Reshaping a nanobody against an ABM domain-containing protein

A phenylalanine on a helix of the target, an ABM domain-containing protein from leotiomyceta, lies against two side chains of the starting nanobody. It belongs to a largely hydrophobic patch where helices meet strands, bordered by lysines and a glutamate.

The target: MASLHITWHFAPEHVPTFYEALRPLHEKLVQEKECLYFNVYDIMQQPGVVRLVEIWDCDMKWMAEVQSKKDYYAPFFEATKKISLQPQNIEFMKGVGEFRFMRL

The starting nanobody: EVQLVESGGGLVQAGGSLRLSCAASGSSSSILEVGWYRQAPGKQRVVVASILLFGLISYSNSVKGRFTISRDNAKNTVYLQMNSLKPEDTAVYYCWLLDADEKDYWGQGTQVTVSS

Modelled complex:
Amino acid sequence: MASLHITWHFAPEHVPTFYEALRPLHEKLVQEKECLYFNVYDIMQQPGVVRLVEIWDCDMKWMAEVQSKKDYYAPFFEATKKISLQPQNIEFMKGVGEFRFMRL
Amino acid sequence: EVQLVESGGGLVQAGGSLRLSCAASGSSSSILEVGWYRQAPGKQRVVVASILLFGLISYSNSVKGRFTISRDNAKNTVYLQMNSLKPEDTAVYYCWLLDADEKDYWGQGTQVTVSS
């Protein structure tokens, strides 16, 4: 499974603009069968810091060659760049299967 | 397997410019991230700039506005344009690549020395 975090730093008043830019991307991503989890978080101790968490039913090769090249990403990342105080941080993560658990 | 070869390092006066190149050869899985780290004498190796998936580019705060990372896919080469160089930029600069098989590759490094 491919897992990633993306973290942005905005002035707090720009966070609603981020959500407007995210909405079209979210609509596309929830239709992708490989998308297992998608959620957005405000960091409570750091106003204006927003984190996206994704878990995909694919390997990192497929993510790199197929999913990351979808044309619906570019409008989103261009919009977030305009309001970012610094470049976003992206972390590719490897799940530790021994500790994996989810209750819905 | 991938080999990374850096070039373009050297001695330059403060305020000057250098362009580093990193040529990748061999065959690899898809690239997740490629970029530059540096290691100053007695310090840990730290990230300088990188190119990630989705066309994203990241810079450390110490180089933002002065350095520009770019890639030429036809030549399998990554560049670091370093402008407005400062003595604190003196370090060995390493090219680094992470592929989709979670294998990372390092070049042997190129020395950059910025004199006052």
């Amino acid at each position: 499974m491919a897992s990633l975090h993306i973290t942005w730093h905005f002035a707090p008043e720009h966070v609603p603009t981020f959500y407007e830019a995210l909405r079209p991307l979210h609509e596309k991503l929830v239709q992708e069968k490989e998308c297992l989890y998608f959620n957005v978080y405000d960091i409570m101790q750091q106003p204006g810091v927003v984190r996206l968490v994704e878990i995909w039913d694919c390997d990192m090769k497929w993510m790199a060659e197929v999913q990351s090249k979808k044309d619906y990403y570019a409008p989103f990342f261009e919009a977030t760049k305009k309001i970012s105080l610094q470049p976003q941080n992206i972390e590719f993560m490897k799940g530790v299967g021994e500790f994996r658990f989810m209750r819905l | 397997e991938v080999q990374l070869v850096e070039s373009g390092g050297g001695l330059v006066q403060a305020g000057g410019s250098l362009r580093l190149s990193c040529a990748a050869s061999g065959s690899s899985s898809s690239i997740l991230e490629v970029g530059w780290y540096r290691q100053a004498p007695g310090k840990q190796r730290v990230v300088v700039a990188s190119i990630l998936l989705f066309g994203l580019i990241s810079y450390s705060n110490s180089v933002k506005g002065r350095f520009t990372i770019s890639r030429d896919n036809a030549k399998n080469t990554v560049y670091l344009q370093m402008n407005s160089l400062k003595p604190e930029d003196t370090a060995v600069y390493y090219c680094w690549l992470l592929d989709a098989d979670e294998k990372d590759y390092w070049g042997q490094g190129t020395q950059v020395t910025v004199s006052s």

Numbering is sequential along each chain and follows no antibody scheme. That phenylalanine is Phe77, and every residue named from Met60 to Lys94 is the target's. The binder meets them with CDR1 (Ser30, Leu32), CDR2 (Leu52, Leu53, Phe54, Leu56) and CDR3 (Ala100, Glu102).

All structures and changes in binding here are computed, and none is measured. Each round makes two swaps in the incumbent, the best binder so far, and is judged against it.

1. S30Y+L56F puts aromatic rings in two loops. Ser30 hydrogen-bonds to the target's Glu65, and Leu56 rests against Phe77 and Gln88. The variant shows a large predicted loss of affinity and is dropped. No reliable pose emerges to explain it, though either ring could be too bulky for its position.

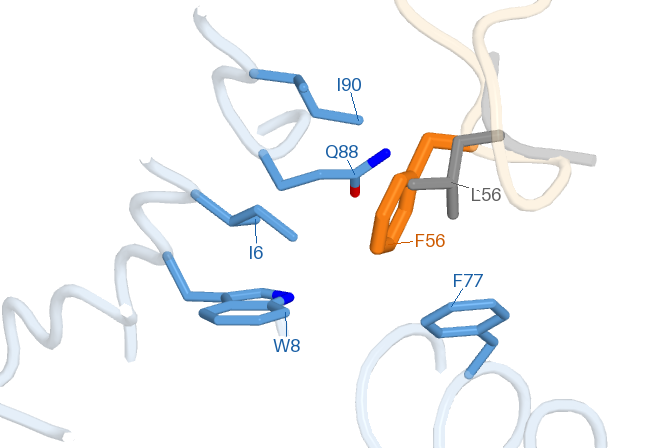
L56F near target Phe77, Gln88 and Ile90, with the old side chain gray, the new one orange and target residues blue. In every panel, a dashed line is a polar contact in that particular model; the discussion ignores those that don't recur across predictions.

2. L52N+A100S makes two positions polar. Leu52 lies against the target's Ile90, and Ala100 against Met60 and Lys61. The pair is predicted to strengthen binding and becomes the incumbent. Asn52 only grazes Gln88 and Ile90, Ser100 keeps the alanine's partners, and the binder's Ser58 reaches Pro87. Giving up the leucine's packing may let CDR2 settle differently, but neither swap can be credited alone.

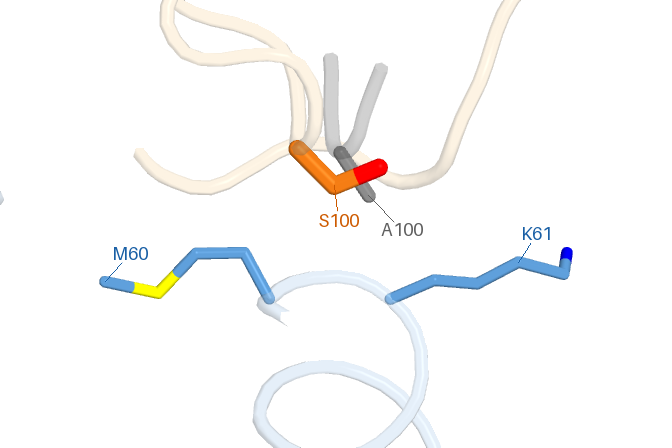
A100S beside target Met60 and Lys61.

3. L32I+D101G rebranches Leu32, which now touches the target's Met60 and Phe92, and strips Asp101, which has no steady partner. The variant is modelled as a roughly equivalent binder, so the incumbent stays. Ile32 keeps both contacts and Gly101 makes none, although the binder's Leu53 slips off Met63. Position 32 seems to accept either aliphatic shape.

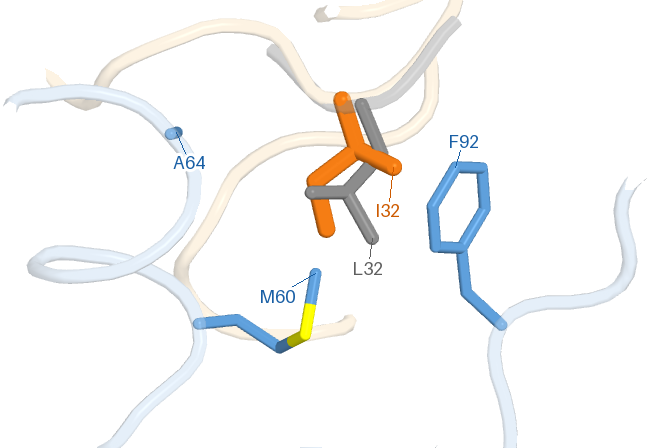
L32I with target Met60, Ala64 and Phe92.

4. L53M+L56V alters two CDR2 leucines. Leu53 lies among the target's Met63, Ala64, Ser68 and Phe92, with a backbone hydrogen bond to Ser68; Leu56 touches Phe77 and Gln88. The pair is predicted to benefit binding, and both swaps carry forward. Met53 keeps all the leucine's contacts, while Val56 retains only Phe77. The binder's Ile57 gains a backbone hydrogen bond to Lys81 as Ser58 loses its packing on Pro87. A flexible methionine and a shorter valine may together seat the loop more comfortably.

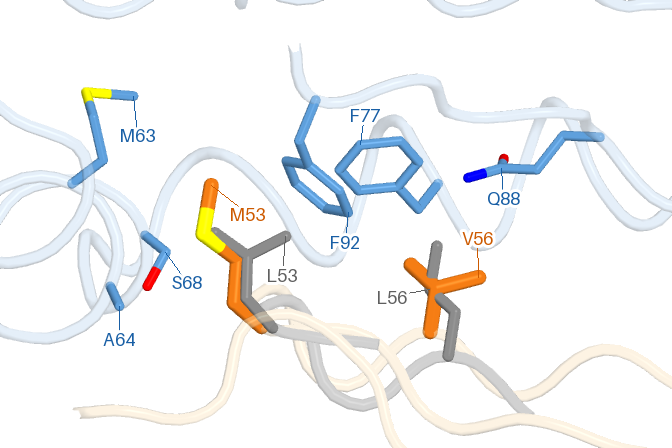
L53M+L56V among target Met63, Ala64, Ser68, Phe77, Gln88 and Phe92.

5. L32I+S58V revisits Leu32, against the target's Met60 and Phe92, and changes Ser58, which just brushes Pro87 and Gln88. The computed interface is likely about as good as the incumbent's, and neither swap is kept. Ile32 again holds both partners, Val58 meets Pro87, and the binder's Asn52 and Phe54 reach Phe92. The Ile57 bond to Lys81 goes, so gains and losses may cancel.

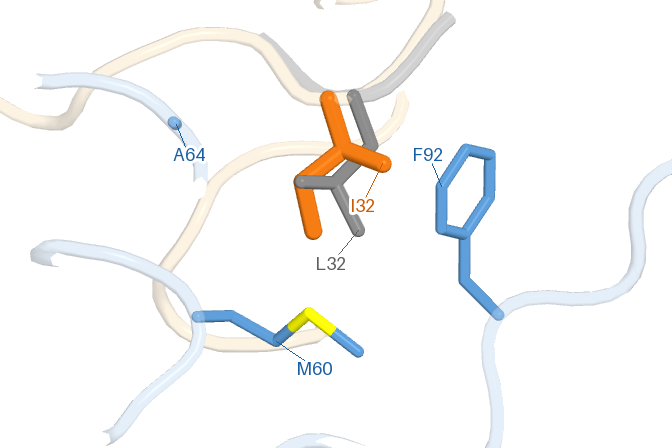
L32I beside target Met60, Ala64 and Phe92.

6. L32F+S100T enlarges both residues touching the target's Met60: Leu32 also meets Phe92, and Ser100 also meets Lys61. In the model this seems to hurt binding badly, and it is discarded. Thr100 keeps its partners, but Phe32 loses Met60, the binder's Leu98 loses Phe92, and the Lys81 bond breaks. I suspect the ring fits poorly between Met60 and Phe92, though the threonine may contribute.

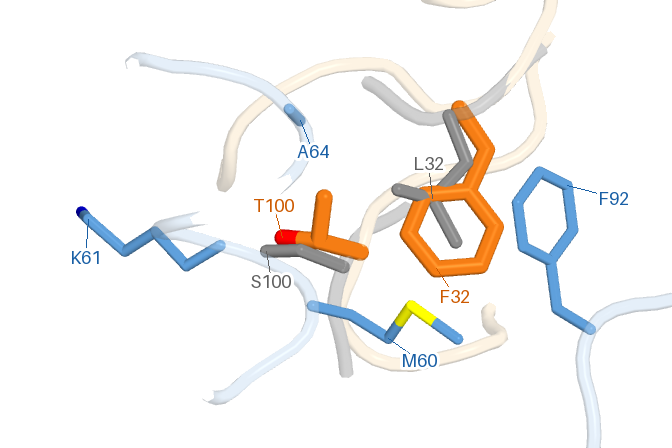
L32F+S100T with target Met60, Lys61, Ala64 and Phe92.

7. E33L+M53F replaces Glu33, at the fringe of the target's Ile90 and Phe92, and Met53, with its four partners and backbone bond to Ser68. The variant shows a predicted loss of affinity, and the incumbent stands. Leu33 remains peripheral. Phe53 keeps the packing but loses the Ser68 bond, and the Lys81 bond also goes, while the binder's Val56 and Ser58 reach Gln88 and Pro87. The rigid ring may displace the CDR2 backbone.

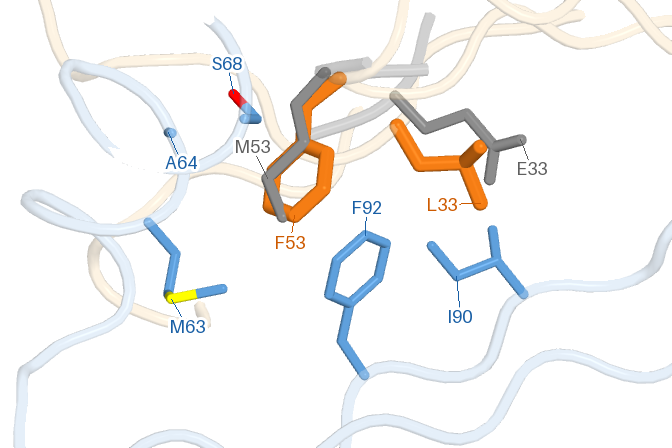
E33L+M53F near target Met63, Ala64, Ser68, Ile90 and Phe92.

8. S30D+I31L changes Ser30, hydrogen-bonded to the target's Glu65, and Ile31, which hardly reaches Ala64. The computation predicts weaker binding, so both are set aside. Asp30 touches Ala64 and forms a salt bridge with Lys69, but trades the hydrogen bond for a close approach to Glu65's negative charge. Leu31 stays marginal, and the Lys81 bond is lost. Repulsion plausibly outweighs the new bridge.

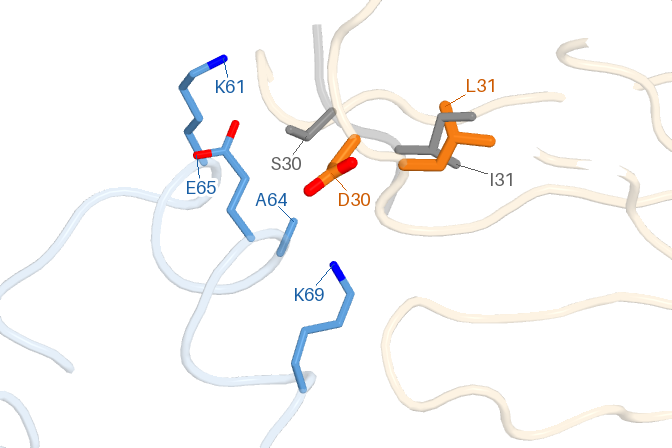
S30D+I31L beside target Lys61, Ala64, Glu65 and Lys69.

9. F54G+V56P removes the ring of Phe54, which sits among the target's Ser68, Tyr73, Phe77 and Ile90, and replaces Val56, which touches Phe77. The variant is predicted to be a far weaker binder and is dropped. It has no dependable pose. Glycine would presumably leave the aromatic patch uncovered, and proline could also distort the loop.

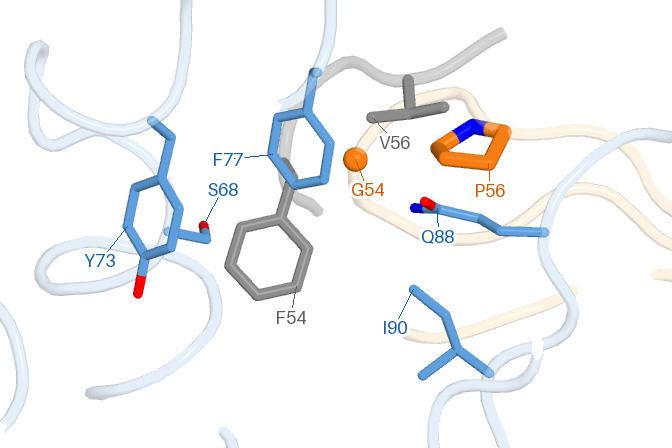
F54G+V56P with target Ser68, Tyr73, Phe77, Gln88 and Ile90.

10. N52M+L98M substitutes methionine for Asn52, which skims the target's Gln88 and Ile90, and for Leu98, which rests on Phe92. The pair is predicted to be highly detrimental and is not kept. Met98 holds Phe92, while the binder's Met52 and Val56 both reach Ile90. Phe54, however, loses Ile90, and the backbone bonds to Ser68 and Lys81 vanish. A large residue at 52 may crowd Phe54 out of place.

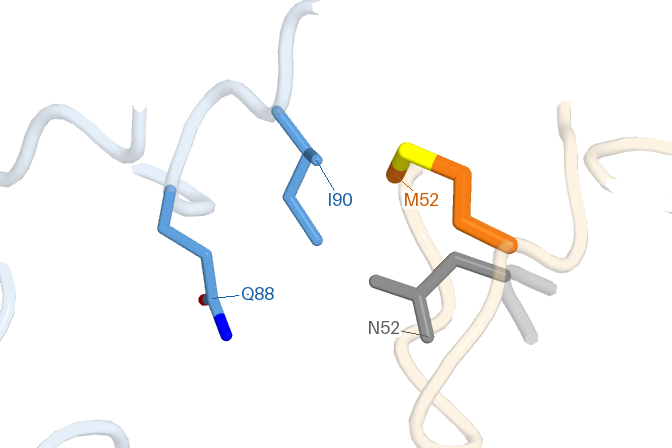
N52M beside target Gln88 and Ile90.

11. M53L+F54M returns position 53, by the target's Met63, Ala64, Ser68 and Phe92, to leucine, and replaces the ring that meets Tyr73 and Phe77. The modelled interface is likely far worse, leaving the incumbent in place. No trustworthy pose remains. Since earlier incumbents carried Leu53, suspicion falls on Met54, which is hydrophobic but lacks a flat aromatic face.

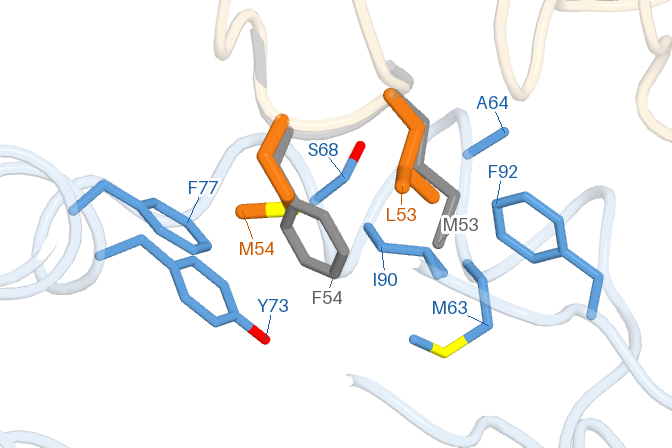
M53L+F54M among target Met63, Ser68, Tyr73, Phe77, Ile90 and Phe92.

12. E33Q+D99G removes two negative charges. Glu33 only skirts the target's Ile90 and Phe92, and Asp99 has no lasting contact. This seems to help predicted binding, and the pair becomes the incumbent. The contacts do not explain it: Gln33 stays peripheral, Gly99 has no steady partner, and the Lys81 bond is lost. Less charge beside a hydrophobic surface, or a freer CDR3, could be responsible.

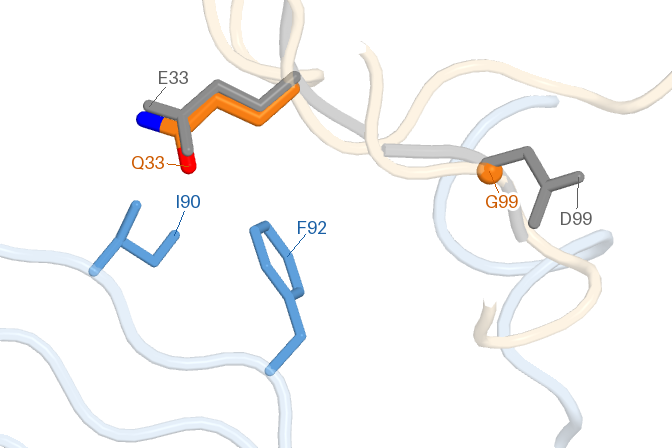
E33Q+D99G with target Ile90 and Phe92.

13. F54T+L98I introduces two beta-branched residues. Phe54 covers the target's Ser68, Tyr73, Phe77 and Ile90, and Leu98 touches Phe92. The variant shows a steep predicted fall in affinity and is discarded. It cannot be placed reliably on the target. Threonine is probably too small and polar to stand in for the ring, although Ile98 may add to the loss.

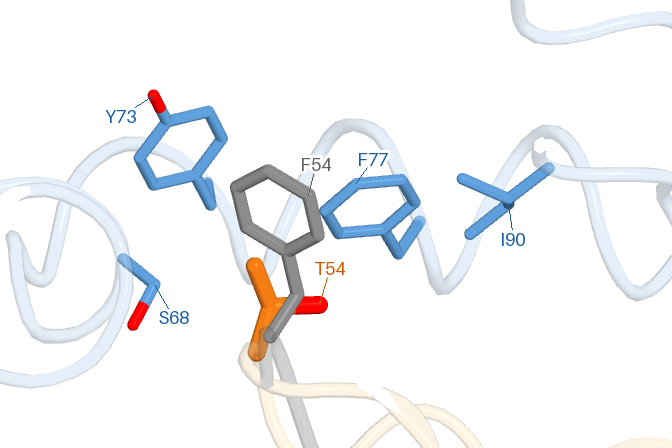
F54T with target Ser68, Tyr73, Phe77 and Ile90.

14. N52Y+V56M enlarges Asn52, lightly touching the target's Gln88 and Ile90, and Val56, against Phe77. Binding is predicted to weaken, so the incumbent remains. Tyr52 reaches Ile90 and Phe92, and Met56 spans Phe77, Gln88 and Ile90. Yet the binder's Phe54 again leaves Ile90, now touching the target's Leu4. As in round 10, bulky neighbours appear to compete with the ring.

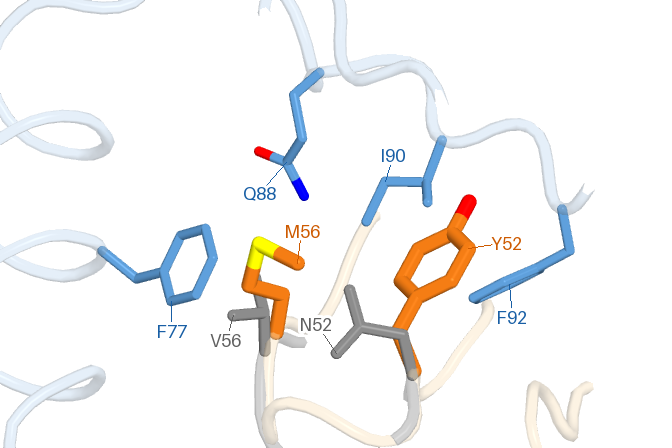
N52Y+V56M beside target Phe77, Gln88, Ile90 and Phe92.

15. S30H+L32I changes Ser30, bonded to the target's Glu65, and Leu32, against Met60 and Phe92. The variant is computed to be a much weaker binder and is dropped. Both new residues keep their partners, but the binder's Phe54 exchanges Ile90 for Phe92, Asn52 also reaches Phe92, and Leu98 leaves it. Ile32 was tolerated twice before, so the larger His30 is the likelier cause, perhaps by shifting the pose.

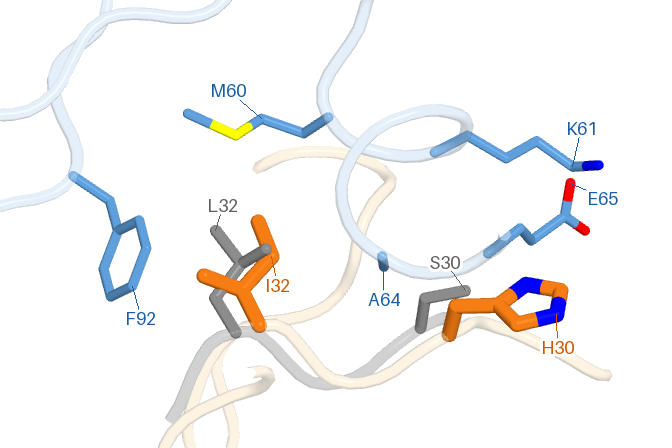
S30H+L32I with target Met60, Lys61, Ala64, Glu65 and Phe92.

16. M53S+S100D shortens Met53, which lies among the target's Met63, Ala64, Ser68 and Phe92, and puts a charge in place of Ser100, beside Met60 and Lys61. The pair is predicted to harm binding severely and is not kept. Ser53 hydrogen-bonds to Ser68 and Lys69, but of its packing partners only Ala64 remains. Asp100 keeps its neighbours while approaching Glu65. Lost hydrophobic burial and charge repulsion could both contribute.

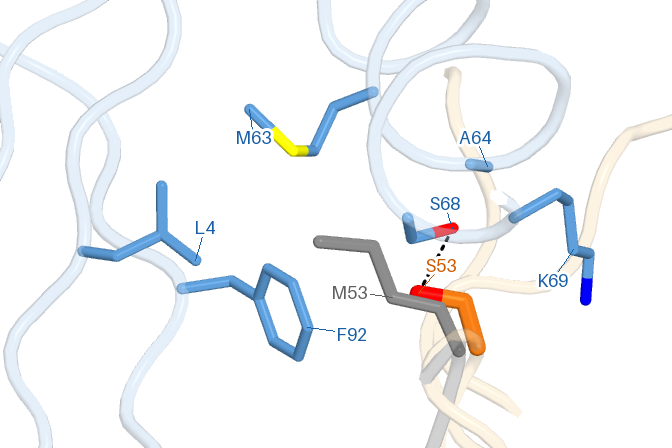
M53S among target Leu4, Met63, Ala64, Ser68, Lys69 and Phe92.

17. N52S+F54M trims Asn52, at the edge of the target's Gln88 and Ile90, and replaces Phe54 against Ser68, Tyr73, Phe77 and Ile90. The predicted interface is likely much poorer, and the incumbent holds. No credible pose is found. Met54 has now given this result with two different partner swaps, which points to the missing ring.

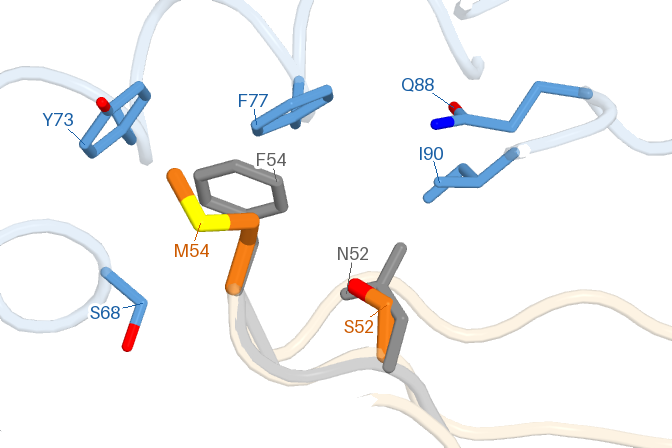
N52S+F54M near target Ser68, Tyr73, Phe77, Gln88 and Ile90.

18. I31E+L32F changes Ile31, which scarcely touches the target's Ala64, and Leu32, against Met60 and Phe92. The computed binding seems to suffer greatly, and both swaps are dropped. Without a settled pose the cause is uncertain. Phe32 also featured in the loss of round 6, and Glu31 adds an acid near the helix bearing Glu65.

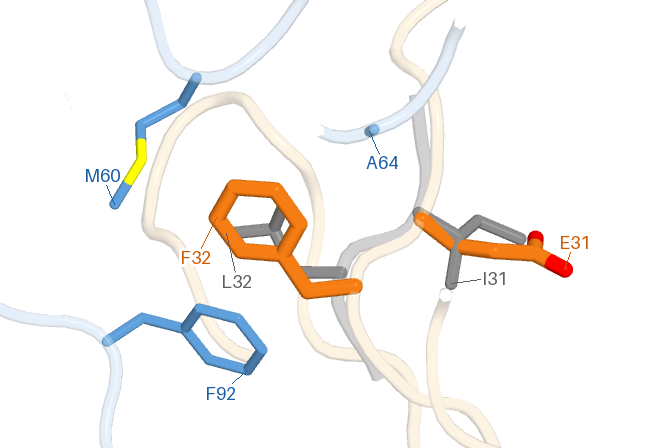
I31E+L32F with target Met60, Ala64 and Phe92.

The best design overall comes from round 12 and carries E33Q+L52N+L53M+L56V+D99G+A100S. It is predicted to bind far better than the start, with moderate confidence in the modelled interface.

Its sequence: EVQLVESGGGLVQAGGSLRLSCAASGSSSSILQVGWYRQAPGKQRVVVASINMFGVISYSNSVKGRFTISRDNAKNTVYLQMNSLKPEDTAVYYCWLLGSDEKDYWGQGTQVTVSS

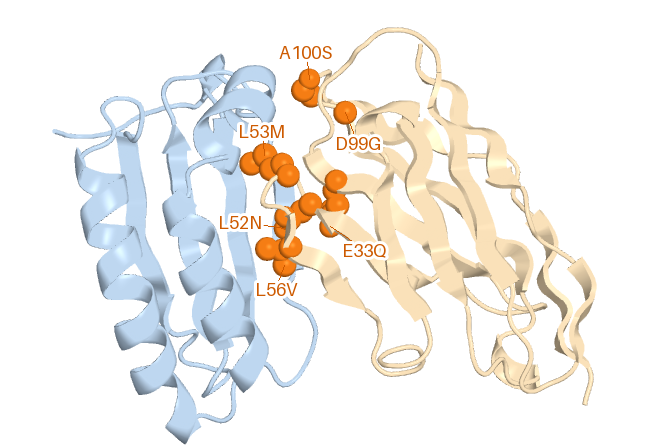
The final complex, with the target pale blue, the binder pale orange and side chains that differ from the start as orange spheres.

The predictions favor a binder built around two hydrophobic residues of CDR2. Position 54 wants phenylalanine against the target's Ser68, Tyr73, Phe77 and Ile90; every variant lacking it loses a reliable pose. Position 53 wants a sizeable aliphatic chain, such as methionine, against Met63, Ala64 and Phe92, with its backbone bond to Ser68 intact. Their neighbours do best when compact, with asparagine at 52 and valine at 56.

Around this core, the models favor leucine or isoleucine at binder position 32 between Met60 and Phe92, leucine at 98 on Phe92, and serines at 30 and 100, facing Glu65 and the Met60–Lys61 pair respectively. The binder's Glu102 stays against Lys94 but is never varied. Positions 33 and 99 fare better with their acids removed, while the bond to Lys81 appears dispensable.

What the predictions discourage is an acid near Glu65, a ring at 30, 32 or 53, and bulk at 52 or 56 that takes Ile90 from Phe54. Because the swaps come in pairs, each preference is an inference, and those seen with different partner swaps are the firmest.